# Reading the interface between a minibinder and a YafQ family toxin

The target, a bacterial YafQ family addiction module toxin: MLKPVNTKQFEKDFKLSVKRGKNTSKLKRVIVMLVNEEVLAPRYNDHKLSGIFKLRRECHIEPDWLLIYKIEEEVIIFERTGSHSDLFK

The starting binder, a helical protein of 66 residues: SSMQRLVLFLVRVFLDSYFARLFAKAIEKRDADELKRPLREYERSENRDPAMIEAVRKFIRRLEAQ

Predicted complex (target, then binder):
Amino acid sequence: MLKPVNTKQFEKDFKLSVKRGKNTSKLKRVIVMLVNEEVLAPRYNDHKLSGIFKLRRECHIEPDWLLIYKIEEEVIIFERTGSHSDLFK
Amino acid sequence: SSMQRLVLFLVRVFLDSYFARLFAKAIEKRDADELKRPLREYERSENRDPAMIEAVRKFIRRLEAQ
């Protein structure tokens, strides 16, 4: 089981998701699976990122609701969540 | 424990200050009985989250299985 932490930007992103009426229970379930080091089902499309997000991973809570995270040793860092347009402008 | 850290993370990040304080206090003490009343109150609340309920219930079961 990894040690979970989050960034300040993740907190802002999460609050925006709540304001937009997203089902945050879906996000919590994915976070629990990642912290437990479970293999995500194919529908989550979990994969590595490149460019400015190098060394990060992305998975899809919904088709256009992303979770960006990074694993360093025994720590998982939740960095961003939101739509493609919000995260990759 | 690792489960304790996970449940503390979830309650502190995702819950309002009222429930976050009640749950965090009981989780830090590892006191399953102290979790049960606030959990029942949370289950009746308008903003209840099934994933949070599941996480707290799993932690209670872990504590009681010792």
């Amino acid at each position: 089981m990894l040690k979970p932490v989050n960034t300040k930007q993740f907190e802002k992103d999460f609050k925006l998701s709540v304001k937009r009426g997203k089902n945050t229970s879906k996000l919590k379930r994915v976070i629990v699976m990642l912290v437990n080091e479970e293999v995500l089902a194919p529908r989550y499309n979990d994969h590595k990122l490149s460019g400015i997000f190098k060394l990060r991973r992305e998975c899809h809570i919904e088709p256009d609701w992303l979770l960006i995270y990074k694993i360093e040793e025994e720590v998982i860092i939740f960095e961003r969540t939101g739509s493609h347009s919000d995260l990759f402008k | 424990s690792s489960m304790q850290r996970l449940v503390l993370f979830l309650v502190r990040v995702f819950l309002d200050s009222y429930f976050a304080r009640l749950f965090a206090k009981a989780i830090e003490k590892r006191d399953a009985d102290e979790l049960k009343r606030p959990l029942r109150e949370y289950e009746r609340s308008e903003n209840r989250d099934p994933a949070m309920i599941e996480a707290v219930r799993k932690f209670i079961r872990r504590l009681e299985a010792q």

The site combines target strand residues, including Pro4, Val5, Asn6 and Phe78, with a helical surface. That surface offers nonpolar side chains, such as Phe14, Ile31, Val32 and Val35, alongside polar Ser25 and positively charged Lys28 and Arg29. The binder meets it with helix 1, the start of helix 4 and the loop just before that helix.

All structures and binding outcomes here are computed rather than measured, so they may be mistaken. Each variant is compared with the parent sequence, meaning the best design up to that point.

## Phe14Tyr and Met52Ala

What happens when the binder takes Phe14Tyr and Met52Ala together? Predicted affinity falls sharply. In the parent sequence, binder Phe14 rests against target Phe14, Leu27, Lys28 and Ile31, while Met52 lies against target Lys28. The variant cannot be placed reliably on the target. A hydroxyl may be costly in such nonpolar surroundings, and alanine may be too short to reach Lys28, but the two effects cannot be separated.

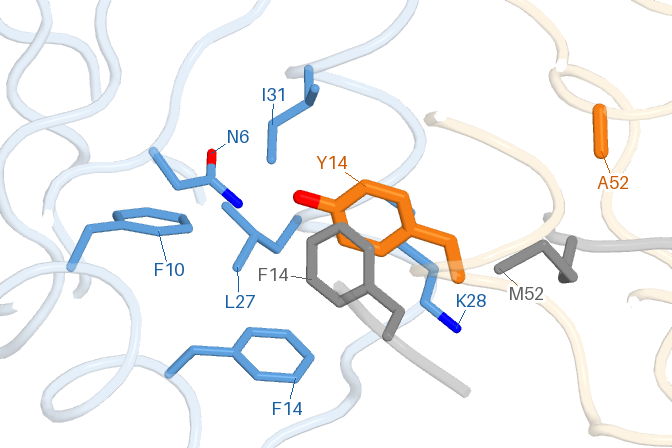
Phe14Tyr and Met52Ala, with old side chains in gray, new ones in orange, and target Asn6, Phe10, Phe14, Leu27, Lys28 and Ile31 in blue. Only one of the repeated predictions is pictured each time, with dashes for its possible hydrogen bonds; the text counts only contacts that most of the models share.

## Leu6Met

How does Leu6Met, a hydrophobic exchange in helix 1, fare? It comes out behind in the prediction. Leucine touches target Val32 and Val35, whereas methionine touches Met1 and Val35. Elsewhere, binder Val13 picks up target Phe14, and binder Ala51 loses target Lys28. Branched leucine may fit this surface better than a longer, more flexible chain.

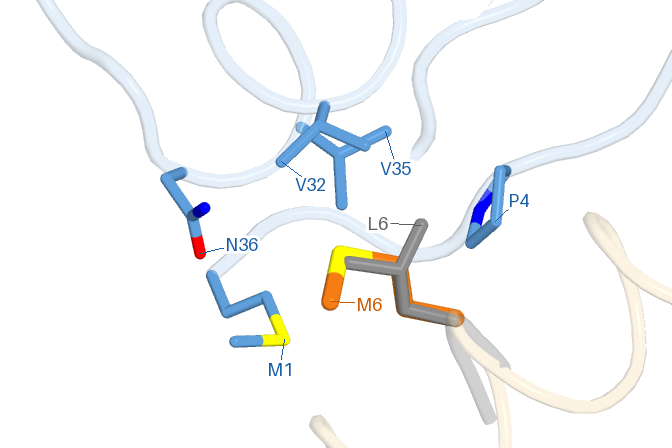
Leu6Met beside target Met1, Pro4, Val32, Val35 and Asn36.

## Phe9Ser

What does Phe9Ser do to the binder? It brings a large predicted loss. The phenylalanine ring covers Pro4, Val5, Asn6 and Phe78 on the target's strands, and with serine no convincing bound arrangement emerges. A small polar side chain probably cannot replace that broad packing surface.

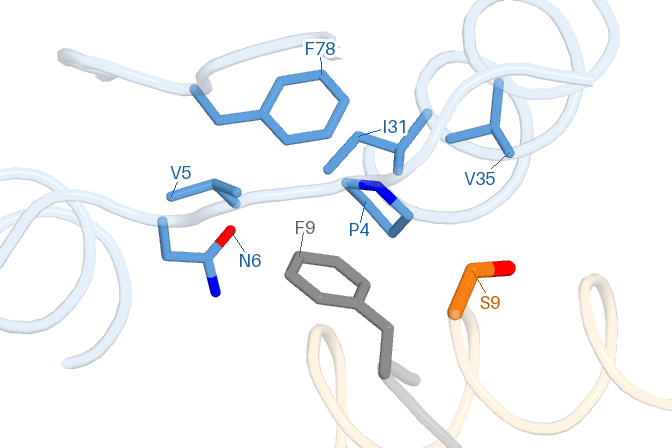
Phe9Ser among target Pro4, Val5, Asn6, Ile31, Val35 and Phe78.

## Met52Ile

Where does Met52Ile, in helix 4, rank? It scores above the parent sequence and is carried forward. Both side chains lie against target Lys28, so the contacts do not explain the gain. The less flexible isoleucine may offer steadier support to the hydrocarbon part of that lysine.

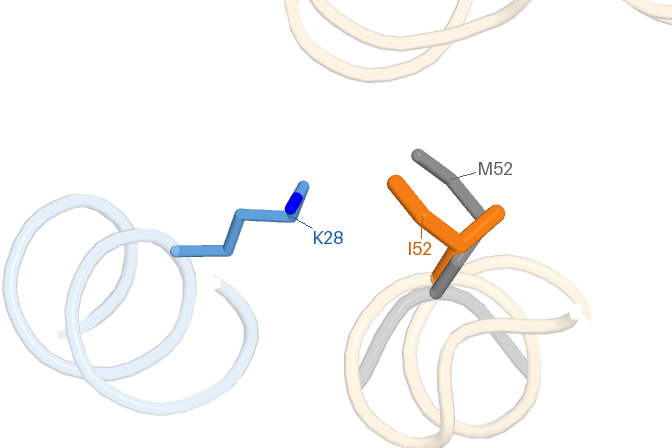
Met52Ile next to target Lys28.

## Arg62Glu

What follows from Arg62Glu, a charge reversal farther along helix 4? The mutation is predicted to impair binding severely. Neither residue keeps a contact with the target, so the interface offers no direct explanation. Altered charge interactions within the binder are one possibility.

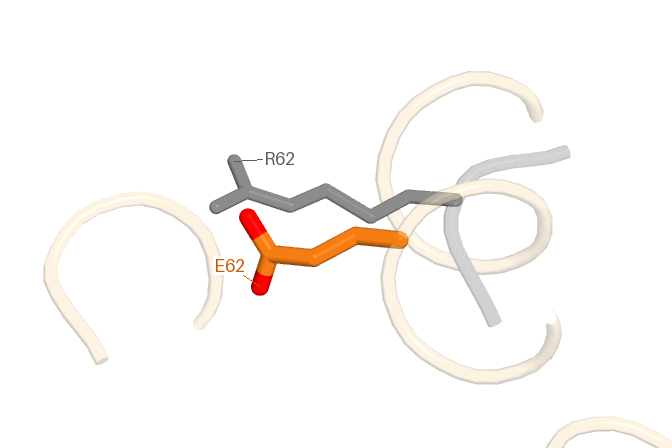
Arg62Glu, with no target residue near enough to draw.

## Arg5Ala

How does helix 1 respond to Arg5Ala? Predicted affinity falls. Arginine only grazes target Lys3 and Pro4, and alanine settles against Lys3, but other contacts shift. Binder Leu6 trades target Val32 for Pro4, Phe9 gains target Ile31, and Val13 gains target Phe14. Meanwhile, binder Phe14 loses target Phe10, and Asp49 loses its hydrogen bond to target Ser25. The arginine may therefore influence how the whole binder sits.

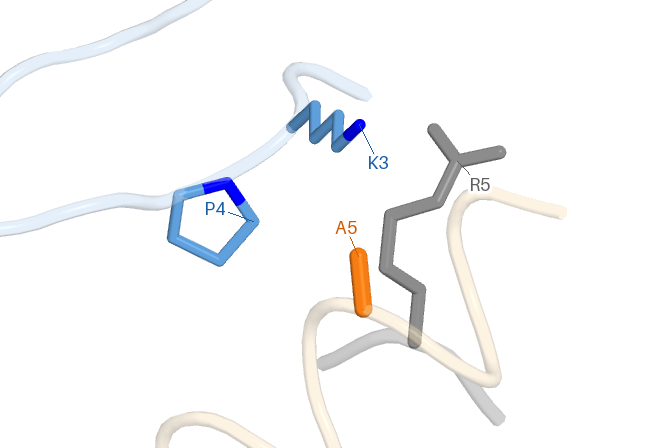
Arg5Ala alongside target Lys3 and Pro4.

## Leu6Asp

What if Leu6Asp puts a negative charge on helix 1? The variant scores far below the parent sequence. Leucine now touches target Met1, Val32 and Val35, while the aspartate variant has no dependable position on the target. A carboxylate probably pays heavily to shed its water against nonpolar side chains that offer nothing in return.

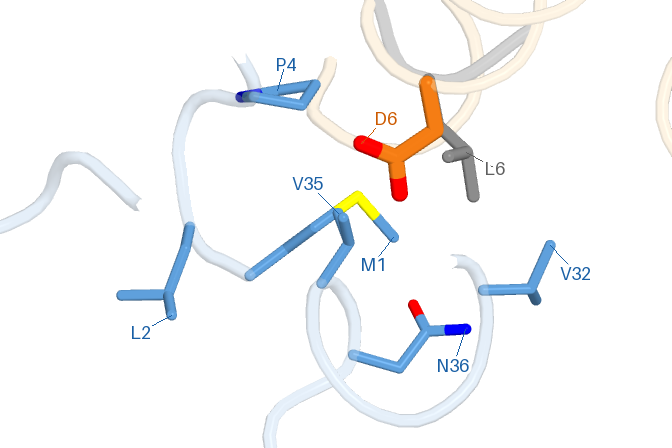
Leu6Asp, laid onto the pose of the parent sequence, with target Met1, Leu2, Pro4, Val32, Val35 and Asn36.

## Phe19Met and Leu35Val

What comes of pairing Phe19Met in helix 2 with Leu35Val in helix 3? The result is a predicted gain, and both mutations join the parent sequence. Neither binder position engages the target consistently, before or after, so contacts do not account for it. The smaller hydrophobic side chains may adjust packing between the binder's helices, though neither can be credited alone.

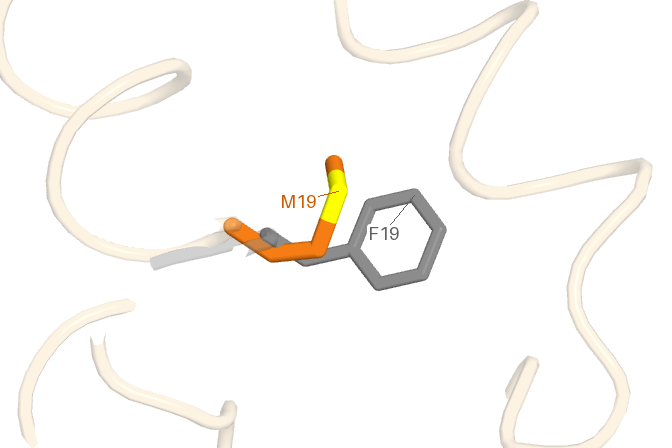
Phe19Met, with no target residue within drawing distance.

## Phe9Ile and Asp49Thr

How do Phe9Ile and Asp49Thr perform together? They come out far behind in the prediction. Binder Phe9 spans target Pro4, Val5, Asn6 and Phe78. Binder Asp49 nestles against target Ser25 and Lys28, making a hydrogen bond to the first and a salt bridge to the second. The variant yields no trustworthy complex. Isoleucine lacks the flat ring and threonine lacks the charge, so either change, or both, could be responsible.

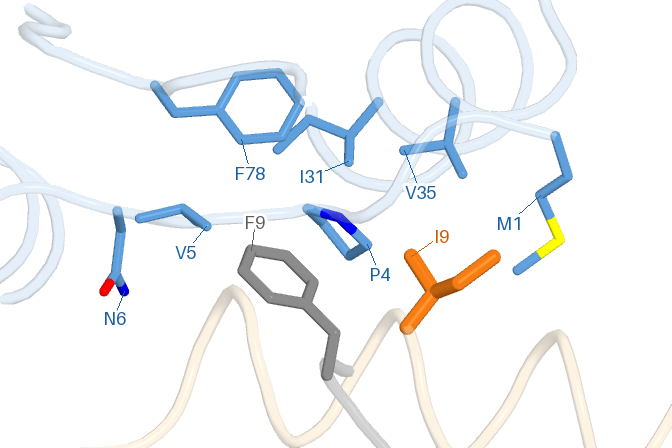
Phe9Ile with target Met1, Pro4, Val5, Asn6, Ile31, Val35 and Phe78.

## Glu28Leu

What is the effect of Glu28Leu in the binder's helix 2? Predicted affinity falls steeply. Neither side chain has a lasting partner on the target, which leaves the result unexplained by contacts. Replacing a charged residue with a hydrophobic one might disturb the binder's own fold.

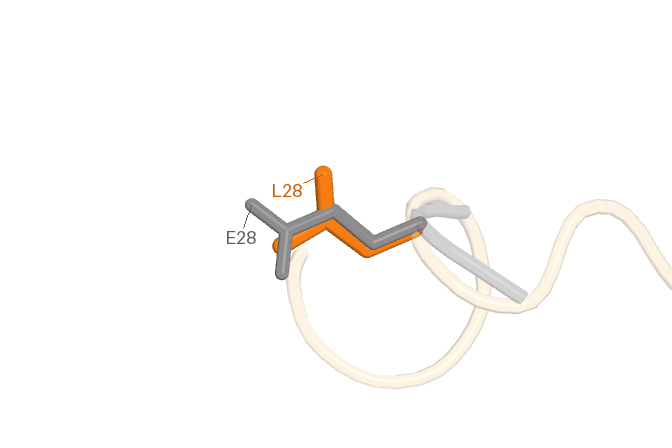
Glu28Leu, with no target residue close enough to appear.

## Ser2Tyr

How does Ser2Tyr, near the binder's amino terminus, compare? It scores far below the parent sequence. Serine and tyrosine both touch target Met1, so no change of partner explains the loss. The bulky ring may be hard to accommodate at this end of helix 1.

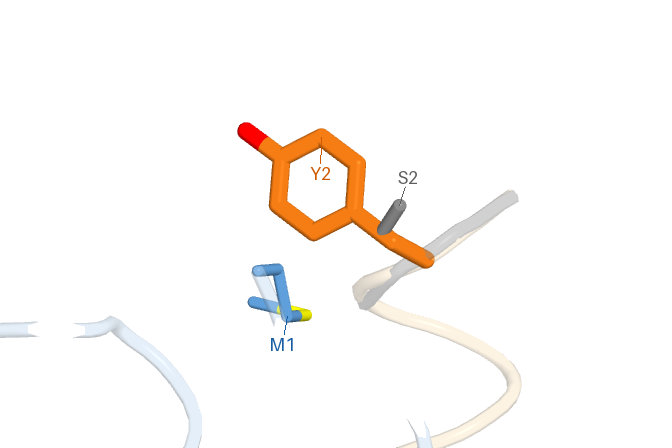
Ser2Tyr beside target Met1.

## Ala51Ser

What happens when Ala51Ser adds a hydroxyl to helix 4? A large predicted loss follows. Alanine sits against target Ser25 and Arg29, whereas serine touches Lys28 instead. Binder Asp49 no longer packs against target Ser25, and binder Glu54 loses its salt bridge to target Arg29. Helix 1 is affected too: Phe9 gains target Ile31, and binder Phe14 exchanges target Phe10 for Thr24 and Leu27. A polar group may pack poorly here, and serine also favors helices less than alanine does.

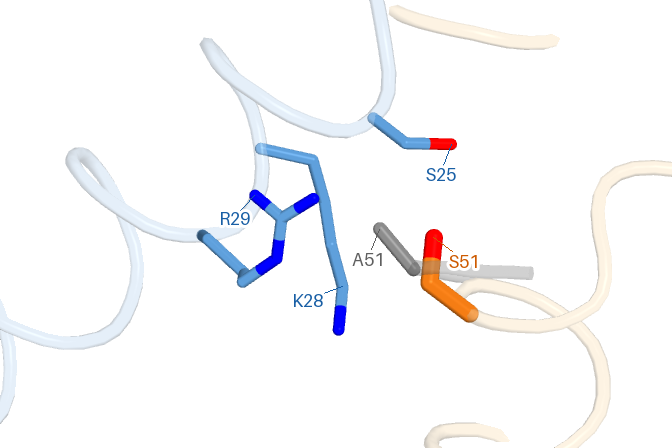
Ala51Ser facing target Ser25, Lys28 and Arg29.

## Ala51Val

What happens when Ala51Val puts a branched side chain at the same position? Predicted affinity rises, and valine enters the parent sequence. It keeps alanine's contacts with target Ser25 and Arg29 and adds Lys28. Lysine and arginine have long hydrocarbon stems, which plausibly suit valine better than serine. The salt bridge from binder Glu54 to target Arg29 disappears here as well, so its loss alone is unlikely to explain the serine result.

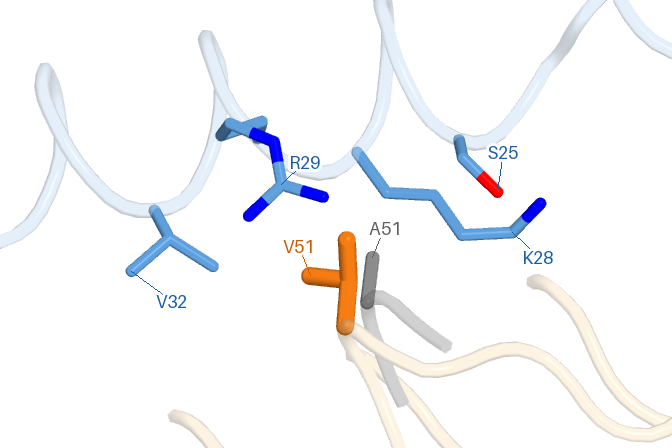
Ala51Val facing target Ser25, Lys28, Arg29 and Val32.

## Lys25Arg and Asn47Glu

Where do Lys25Arg in helix 2 and Asn47Glu in the loop leave the binder? The variant scores about level with the parent sequence, and neither mutation is kept. Both positions lack persistent target contacts, before and after. They may simply tolerate these polar exchanges, although opposing effects could also cancel.

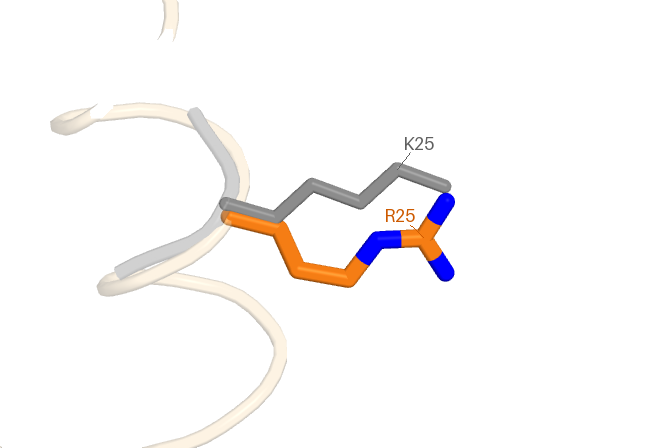
Lys25Arg, with no target residue near enough to show.

## Ser2Glu

What does the negative charge of Ser2Glu do? Predicted affinity hardly moves, so serine stays. Glutamate touches target Met1 just as serine does. Its flexible chain may leave the charge in water while avoiding the bulk of tyrosine's ring.

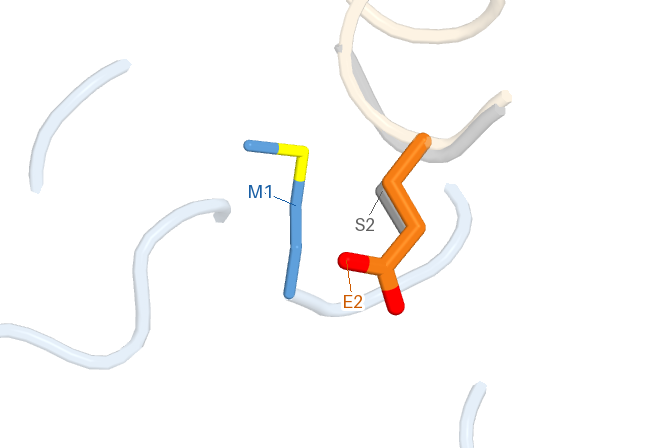
Ser2Glu next to target Met1.

## Ser2Gly

What if Ser2Gly removes that side chain altogether? The prediction is essentially a tie, and serine again remains. Glycine only brushes target Met1, and binder Leu6 loses its contact with that residue. Close packing against Met1 therefore seems to contribute little.

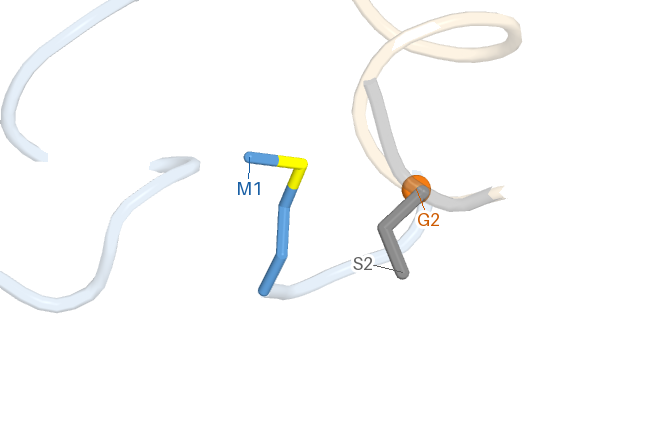
Ser2Gly with target Met1.

## What this target wants from a binder

The best design carries Phe19Met, Leu35Val, Ala51Val and Met52Ile, and it comes out far ahead of the starting binder in the prediction, with a confidently modelled interface.

Its sequence: SSMQRLVLFLVRVFLDSYMARLFAKAIEKRDADEVKRPLREYERSENRDPVIIEAVRKFIRRLEAQ

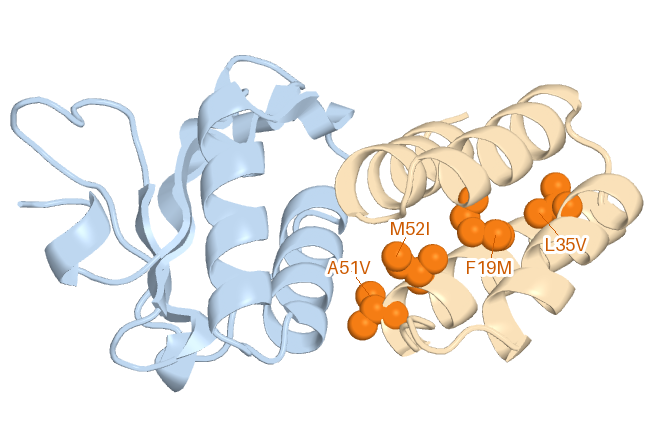
The whole final complex, with the target in pale blue, the binder in pale orange and the side chains that differ from the start as orange spheres.

The predictions favor a hydrophobic face on helix 1. Binder Phe9 lays a ring across the target's strands, and Leu6 meets target Val35, where it is preferred to methionine and strongly preferred to aspartate. Binder Leu10 covers target Val32, while binder Phe14 sits among target Phe10, Phe14, Lys28 and Ile31, although no variant isolates either residue.

Around target Ser25, Lys28 and Arg29, the predictions favor branched nonpolar side chains, with valine at binder position 51 and isoleucine at 52. Beside them, binder Asp49 supplies a hydrogen bond and a salt bridge, whose separate worth is untested.

The changes to avoid in the binder, as modelled, are serine at 9 or 51, a negative charge at 6, alanine in place of Arg5, and a bulky ring at the otherwise tolerant position 2. Away from the interface, the predictions favor keeping binder Glu28 and Arg62 and taking Met19 and Val35 as a pair.